The target is a phage XkdN-like tail assembly chaperone (TAC) from Desulfuromonas thiophila, or possibly one domain of it.

Target sequence: MKLQKMTQAWFDLPGDPDGAAFEIKHLRAGEIAKITEATSKRRFEFRKGESGELEPIPIFETDGAGERERVIAEAVAGWKNILDADGAPLECTAENRLRLCRELSEADFAALVLFVQDCRRKLAAEIKKQDEAREKN

Starting binder, a nanobody: QVQLAESGGGLVQPGGSLRLSCSASGGGSLLIAMGWYRQAPGKQRELVASISMLFVGVTNYADSVKGRFTISRDNVEKRVYLEMNNLKPEDTAVYYCNAEVFGGNYWGQGTQVTVSS

Predicted complex (target, then binder):
Amino acid sequence: MKLQKMTQAWFDLPGDPDGAAFEIKHLRAGEIAKITEATSKRRFEFRKGESGELEPIPIFETDGAGERERVIAEAVAGWKNILDADGAPLECTAENRLRLCRELSEADFAALVLFVQDCRRKLAAEIKKQDEAREKN
Amino acid sequence: QVQLAESGGGLVQPGGSLRLSCSASGGGSLLIAMGWYRQAPGKQRELVASISMLFVGVTNYADSVKGRFTISRDNVEKRVYLEMNNLKPEDTAVYYCNAEVFGGNYWGQGTQVTVSS
Repeated sequence: MKLQKMTQAWFDLPGDPDGAAFEIKHLRAGEIAKITEATSKRRFEFRKGESGELEPIPIFETDGAGERERVIAEAVAGWKNILDADGAPLECTAENRLRLCRELSEADFAALVLFVQDCRRKLAAEIKKQDEAREKN
Repeated sequence: QVQLAESGGGLVQPGGSLRLSCSASGGGSLLIAMGWYRQAPGKQRELVASISMLFVGVTNYADSVKGRFTISRDNVEKRVYLEMNNLKPEDTAVYYCNAEVFGGNYWGQGTQVTVSS
């Protein structure tokens, strides 16, 4: 038997009368960095240089909404007490996690972002407590 | 499955008011939004008002009803209300409750609203 380090936890969706809940997994800094890189783009604008010739100036553009939805899609490992339109359990697929983000109003998406961030903060705090307990032994 | 129960339609004079109610039952489906559509004879079904059910309660209204109609919700009871004020003959239609869930939409049977002198 192998003891497993906590890397995920369940969190109830606030105010849901059916008891819907999300399973949130720990994301490491490298995983976040990959999402940021994947949602950033470079383009060029042309501006006159000192000699009067057009010169390319790199402009780095970030897709903040795309970054936030991908963080949610990676952080959400599962959900429960959620049925689809046919009454079957809604499968927590990568596609459905992205669809949830995209089907919400802008304000509800912002609220989901804050909910997931809070879950991730709580999970990270619990992991840190467990790591500190191990180090004292 | 979600089932929708509508009430509150009827006959009213121009300038009058009605309040529609719709409740969702059937449990377990994640409600994203609820709202009202209407269909007058010879016309396509059109959005009247919607409200998100999940977090914040963002409302959306057709331009033709802004300032006259108000949608509200009871998220815990899975219920929405449409307060219709200053009704006009042009508001005459069958009003359908709609519930948007993940993977589909549910529709009520419709309730007739008639605005006539």

The site combines target loops around residues 13–18 and 81–90 with a largely helical stretch from Asn96 to Leu112. Both chains are numbered sequentially, without an antibody scheme. All structures and binding outcomes here come from computation, not measurement. Every edit is to the binder, and each variant is compared with the working design, the best so far.

## Variant 1

In the model, does Gly28Pro tighten or loosen the complex? It tightens it, and the edit is kept. In CDR1, glycine makes backbone hydrogen bonds with target Asp18 and Leu83. Proline keeps the Leu83 bond and packs against Asp18, Asn81 and Leu83. Its ring probably also steadies the loop.

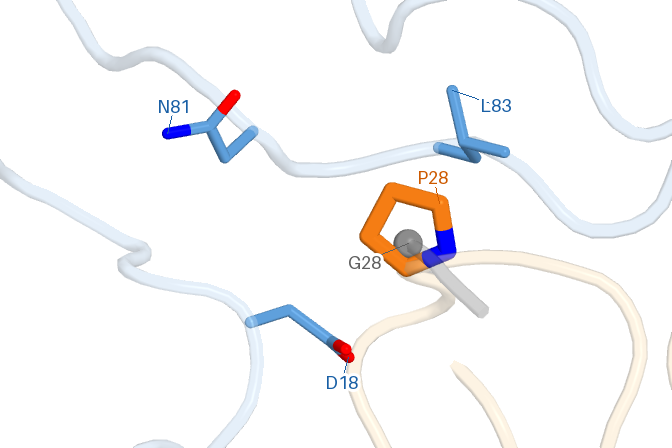
Gly28Pro beside target Asp18, Asn81 and Leu83, with the old side chain gray, the new orange and the target blue. Dashes in these pictures mark polar contacts in a single prediction; the discussion ignores those that don't recur across predictions.

## Variant 2

Would Ile32Leu/Phe102Leu/Tyr106Val bind less well than the working design? No, it is predicted to bind better, and all three edits stay. Residue 32 shifts from target Leu104 to Glu103. In CDR3, Leu102 retains phenylalanine's contacts with target Leu90, Asn96, Arg99, Leu100 and Glu103, while Val106 gives up tyrosine's hydrogen bond to Ala85. Binder Leu30 also meets target Ile82. No single edit can be credited.

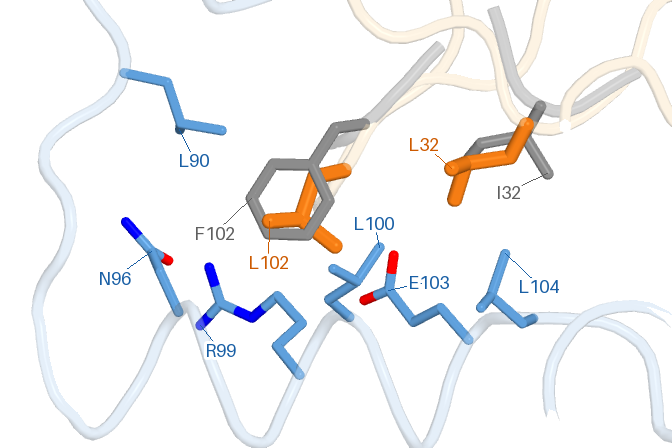
Phe102Leu and Ile32Leu with target Leu90, Asn96, Arg99, Leu100, Glu103 and Leu104.

## Variant 3

In choosing designs to keep, should we expect Val101Leu to bind worse? No, it should bind better, so it carries forward. Both CDR3 side chains rest against target Ala85. The longer leucine may fit more snugly, though the contacts do not explain the gain.

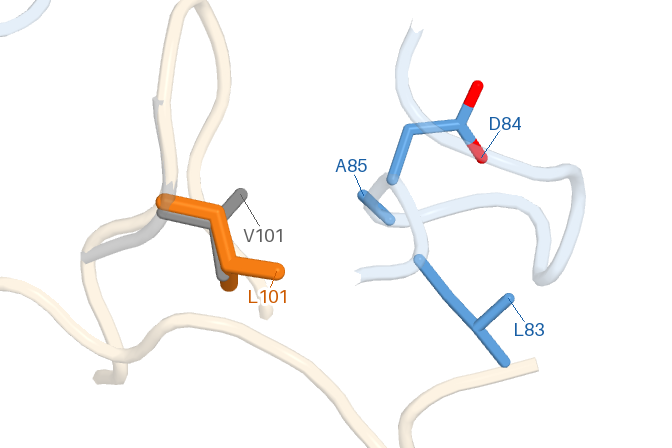
Val101Leu beside target Leu83, Asp84 and Ala85.

## Variant 4

Does Leu30Ile strengthen or weaken the modelled complex? It weakens it greatly and is dropped. Isoleucine keeps leucine's contact with target Ile82 and adds Phe22, so extra contact is no guarantee of improvement. Branching next to the backbone may suit CDR1 poorly here.

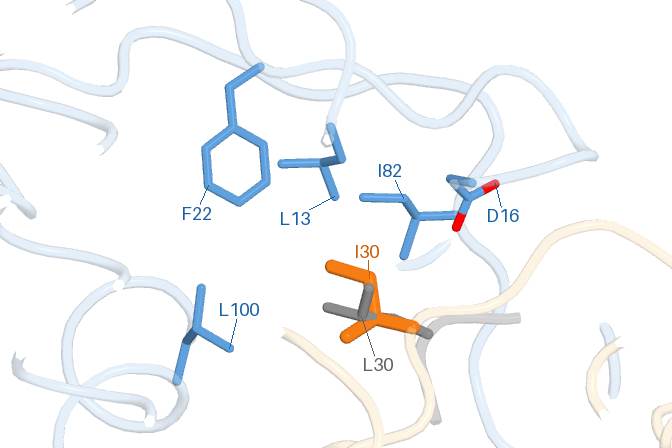
Leu30Ile with target Leu13, Asp16, Phe22, Ile82 and Leu100.

## Variant 5

Would Gly57Lys be predicted to bind less well? Yes, and glycine stays. This CDR2 glycine only grazes target Asp108. Lysine finds no lasting partner despite its opposite charge, and binder Ser52 loses its hydrogen bond to Asp108. The loop may need glycine's backbone freedom.

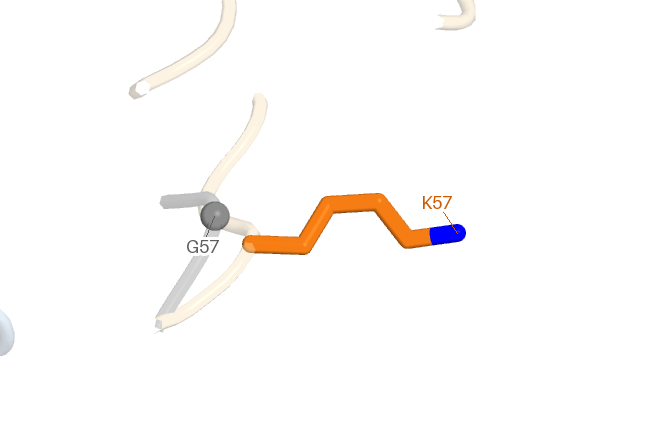
Gly57Lys, with no target residue near enough to draw.

## Variant 6

Should we expect Leu32Gly/Phe55Arg to bind worse than the working design? Yes, far worse, and it is set aside. No reliable bound structure emerges. Previously, Leu32 brushed target Leu100, Glu103 and Leu104, while Phe55 in CDR2 lay against Pro14, Asp108, Ala111 and Leu112. Removing one side chain or putting charge on that mostly nonpolar patch could each be responsible.

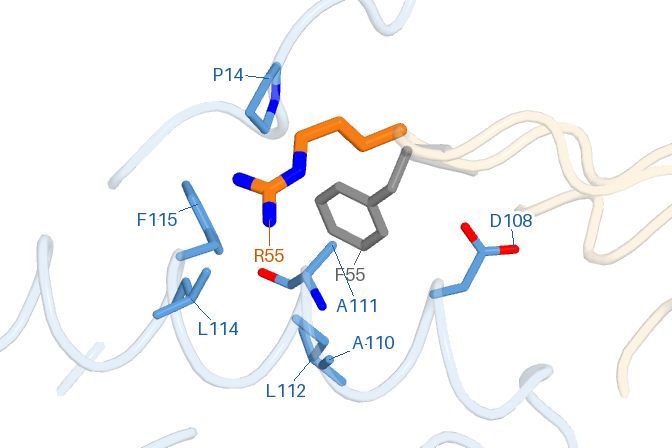
Phe55Arg laid onto the earlier pose, near target Pro14, Asp108, Ala111, Leu112 and Phe115.

## Variant 7

Does Pro28Lys/Phe55Tyr tighten or loosen the computed complex? It loosens it sharply and is discarded. The model cannot place this binder with confidence. Lysine removes the ring that packed against target Asp18, Asn81 and Leu83, and tyrosine adds a hydroxyl to the ring facing Ala111 and Leu112. Their effects cannot be separated.

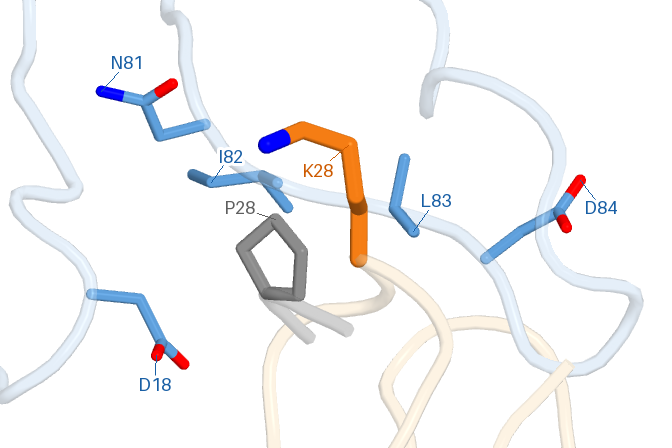
Pro28Lys laid onto the earlier pose, near target Asp18, Asn81, Ile82, Leu83 and Asp84.

## Variant 8

Would Val58Gln/Val106Leu bind less well? No, about as well in the model, and the working design stands. Where valine in CDR2 hardly reached the target, Gln58 hydrogen-bonds to Ser105 and the Ala107 backbone. Residue 106 still only skims target Ala85. The new bonds may merely replace bonds to water.

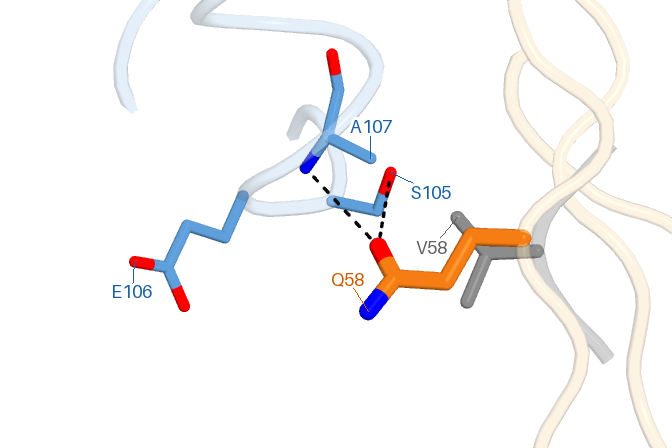
Val58Gln with target Ser105, Glu106 and Ala107.

## Variant 9

Is Leu32Phe expected to bind worse? Yes, much worse, so leucine remains. The ring presses against target Leu100, Glu103 and Leu104, which leucine touches only lightly. It may be too bulky for this space.

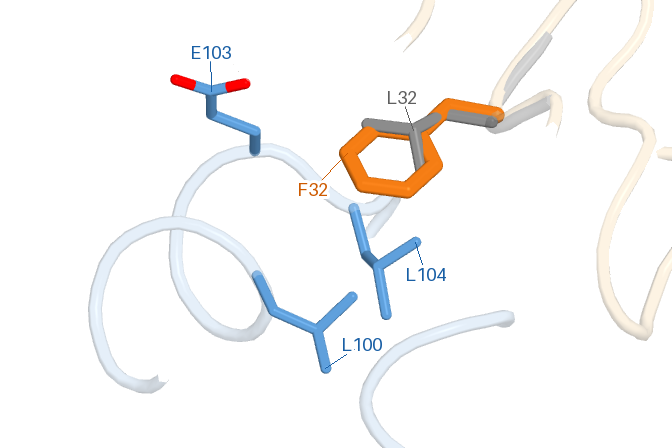
Leu32Phe against target Leu100, Glu103 and Leu104.

## Variant 10

In the model, does Phe55Gln/Leu101Val tighten or loosen the complex? It loosens it greatly, leaving no dependable pose, and is dropped. Valine undoes the gain of variant 3 beside target Ala85. Glutamine probably adds to the loss by putting a polar amide where a ring covered target Pro14, Ala111 and Leu112.

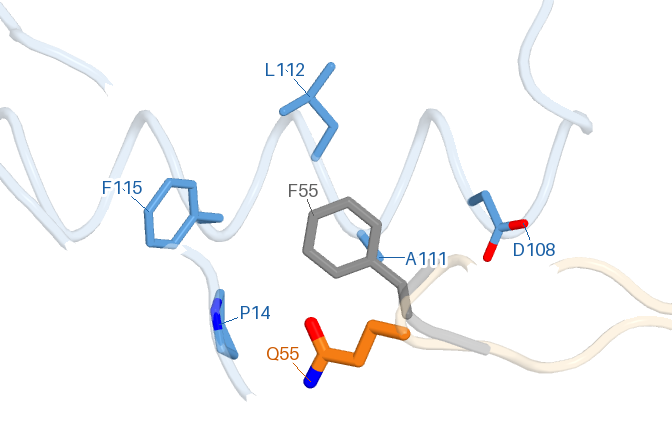
Phe55Gln laid onto the earlier pose, near target Pro14, Asp108, Ala111, Leu112 and Phe115.

## Variant 11

Would Leu32His/Gly103Asp/Val106Trp bind less well than the working design? Yes, far less well by prediction, and none of it is kept. Its placement on the target is uncertain. Binder Gly103 had a backbone hydrogen bond to target Glu103, which aspartate might repel. Added bulk near target Leu100 or Ala85 could also contribute.

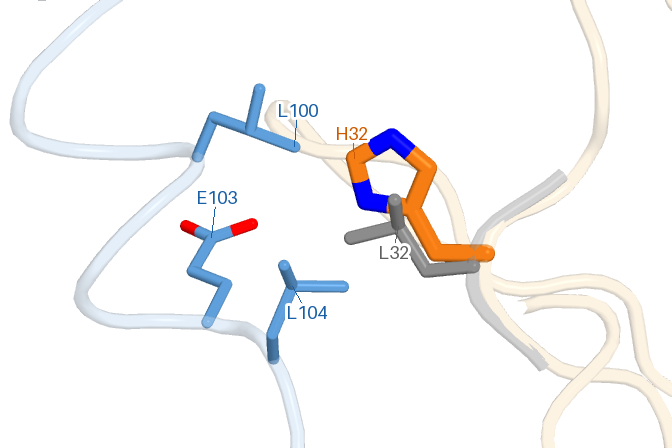
Leu32His laid onto the earlier pose, near target Leu100, Glu103 and Leu104.

## Variant 12

Should we expect Ser52Gln/Val56Gln/Gly57Ser to bind worse? Yes, so CDR2 stays as it is. Residue 52 trades its hydrogen bond to target Asp108 for one to Ser105. Gln56 preserves valine's contacts with Ala107 and Asp108, and Ser57 has no steady partner. As in variant 5, both Gly57 and the Ser52 bond are lost, suggesting that one or both matter.

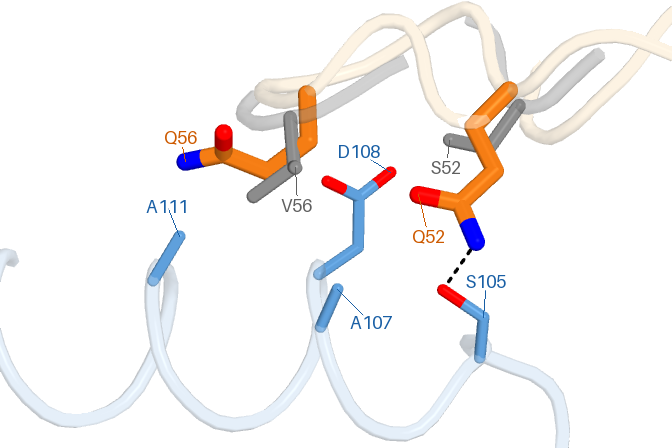
Val56Gln and Ser52Gln with target Ser105, Ala107, Asp108 and Ala111.

## Variant 13

Does Ser52Val/Leu101Met strengthen or weaken the modelled complex? It weakens it severely and is set aside. No trustworthy pose is found. Valine lacks the hydroxyl that bonded to target Asp108, and methionine is more flexible than the leucine against Ala85. Either change might be costly.

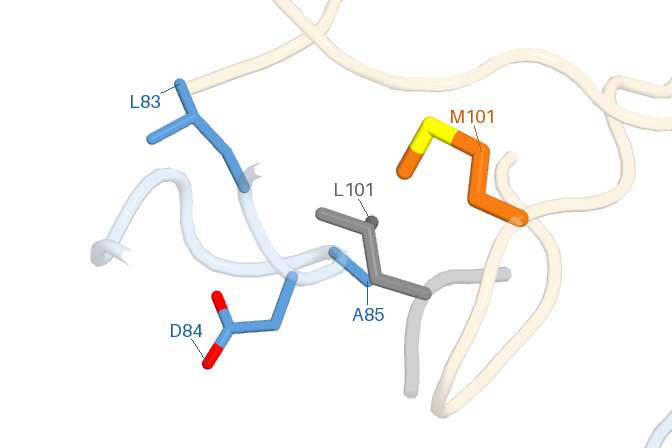
Leu101Met beside target Leu83, Asp84 and Ala85.

## Variant 14

Would Leu102Val/Gly104Ala bind less well? No, it is predicted to bind better and becomes the working design. Val102 holds on to target Leu90, Arg99 and Leu100, leaves Glu103 and restores contact with Asn96. Ala104 just reaches target Ala85, where glycine had no steady contact. A closer fit or a stiffer CDR3 could account for the gain.

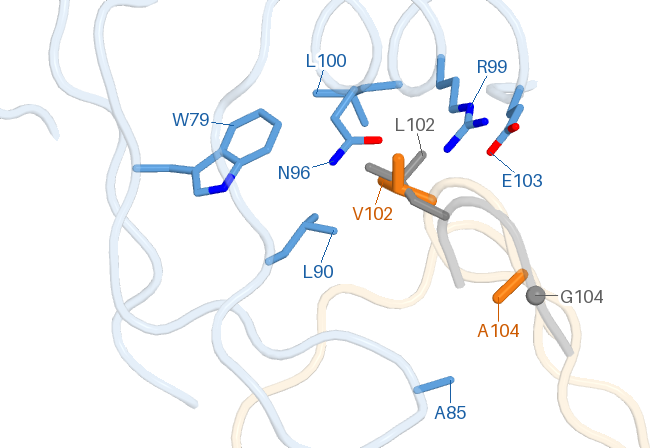
Leu102Val and Gly104Ala with target Trp79, Ala85, Leu90, Asn96, Arg99, Leu100 and Glu103.

## Variant 15

Is Ser29Glu/Leu30Arg expected to bind worse than the working design? Yes, far worse, and it is discarded. The model settles on no convincing pose. Glutamate replaces a serine near target Asp18, risking repulsion, and arginine puts charge where leucine packed against Ile82.

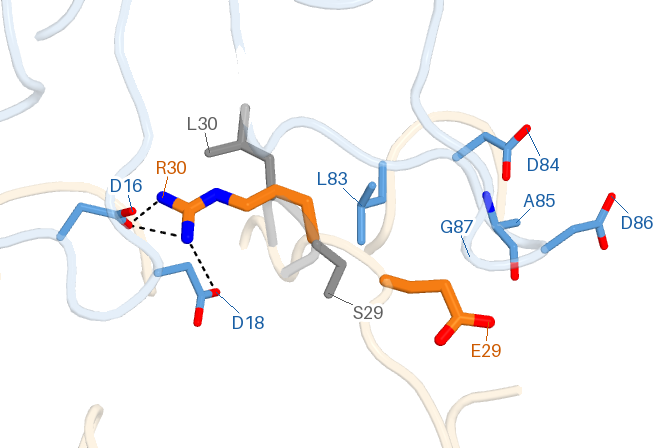
Leu30Arg and Ser29Glu with target Asp16, Asp18 and the loop from Leu83 to Gly87.

## Variant 16

Does Pro28Ser/Ser29Asn tighten or loosen the computed complex? It loosens it markedly and is dropped. Ser28 still touches target Asp18 and Leu83 but loses Asn81 and the backbone bond to Leu83. Asn29 packs more closely on Leu83 than serine did. Losing proline is a plausible cause, though it is not isolated here.

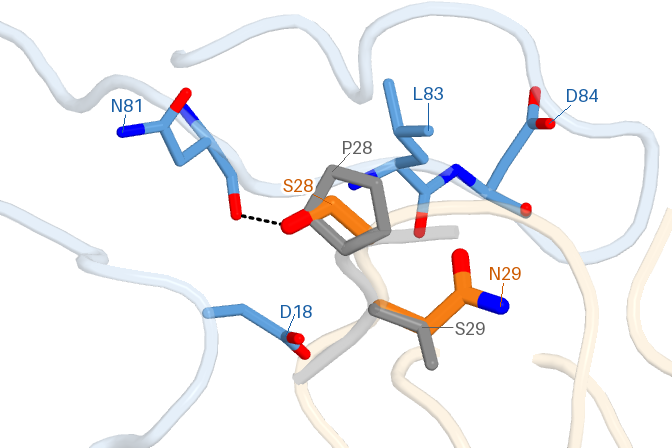
Pro28Ser and Ser29Asn with target Asp18, Asn81, Leu83 and Asp84.

## Variant 17

Would Met53His bind less well in the model? Yes, and methionine stays. Both CDR2 residues make only glancing contact with target Asp108, so the contacts leave the loss unexplained.

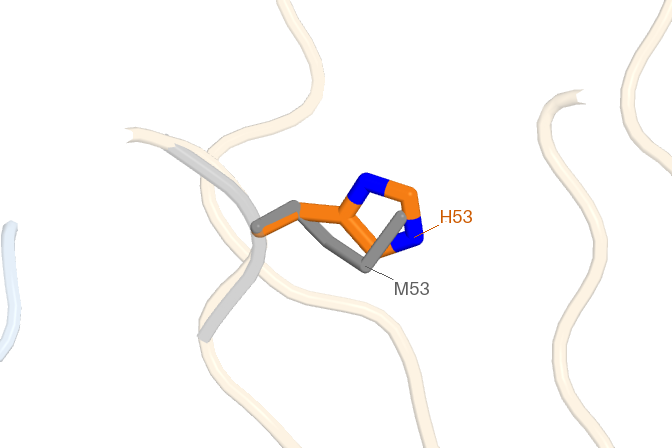
Met53His, with no target residue near enough to draw.

## Variant 18

Should we expect Leu32Asn to bind worse? Yes, much worse, and it is not kept. Asparagine retains contact with target Leu104 but loses Glu103. Together with variant 9, this suggests that the position suits a medium-sized nonpolar side chain.

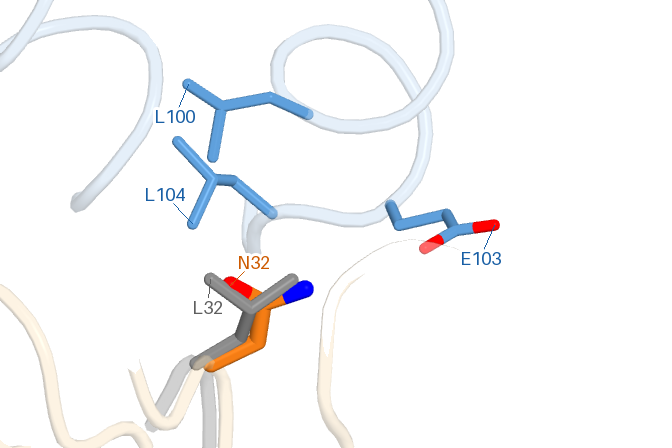
Leu32Asn beside target Leu100, Glu103 and Leu104.

## What this target wants

The best design is variant 14, which differs from the start by Gly28Pro/Ile32Leu/Val101Leu/Phe102Val/Gly104Ala/Tyr106Val. It is predicted to bind far better than the start, with a confidently modelled interface.

Final sequence: QVQLAESGGGLVQPGGSLRLSCSASGGPSLLLAMGWYRQAPGKQRELVASISMLFVGVTNYADSVKGRFTISRDNVEKRVYLEMNNLKPEDTAVYYCNAELVGANVWGQGTQVTVSS

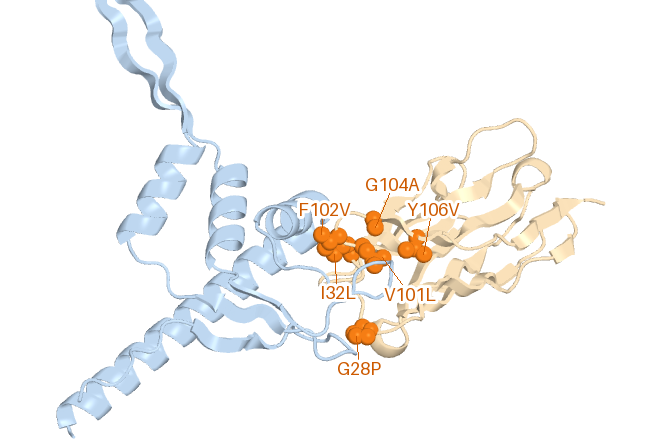
The final complex, with the target pale blue, the binder pale orange and side chains that differ from the start as orange spheres.

The predictions favor closely fitting nonpolar side chains in CDR1 and CDR3: Pro28 against target Asp18, Asn81 and Leu83, Leu30 against Ile82, Leu32 against Glu103 and Leu104, Leu101 against Ala85, and a compact Val102 among Leu90, Asn96, Arg99 and Leu100.

In CDR2, they favor keeping Phe55 over target Ala111 and Leu112, Met53 and Gly57 in place, and hydrogen bonds to target Asp108 from Ser52 and the backbone of residues 54–56. The support for Ser52 and Phe55 comes only from combined edits. The final model also pairs binder Gly103 with target Glu103, and keeps a salt bridge from framework Lys78 to target Asp18 that no variant tests.

The predictions argue against isoleucine at binder position 30, an aromatic or polar residue at 32, and new charges at the nonpolar contacts. Extra packing or hydrogen bonds alone do not ensure better predicted binding.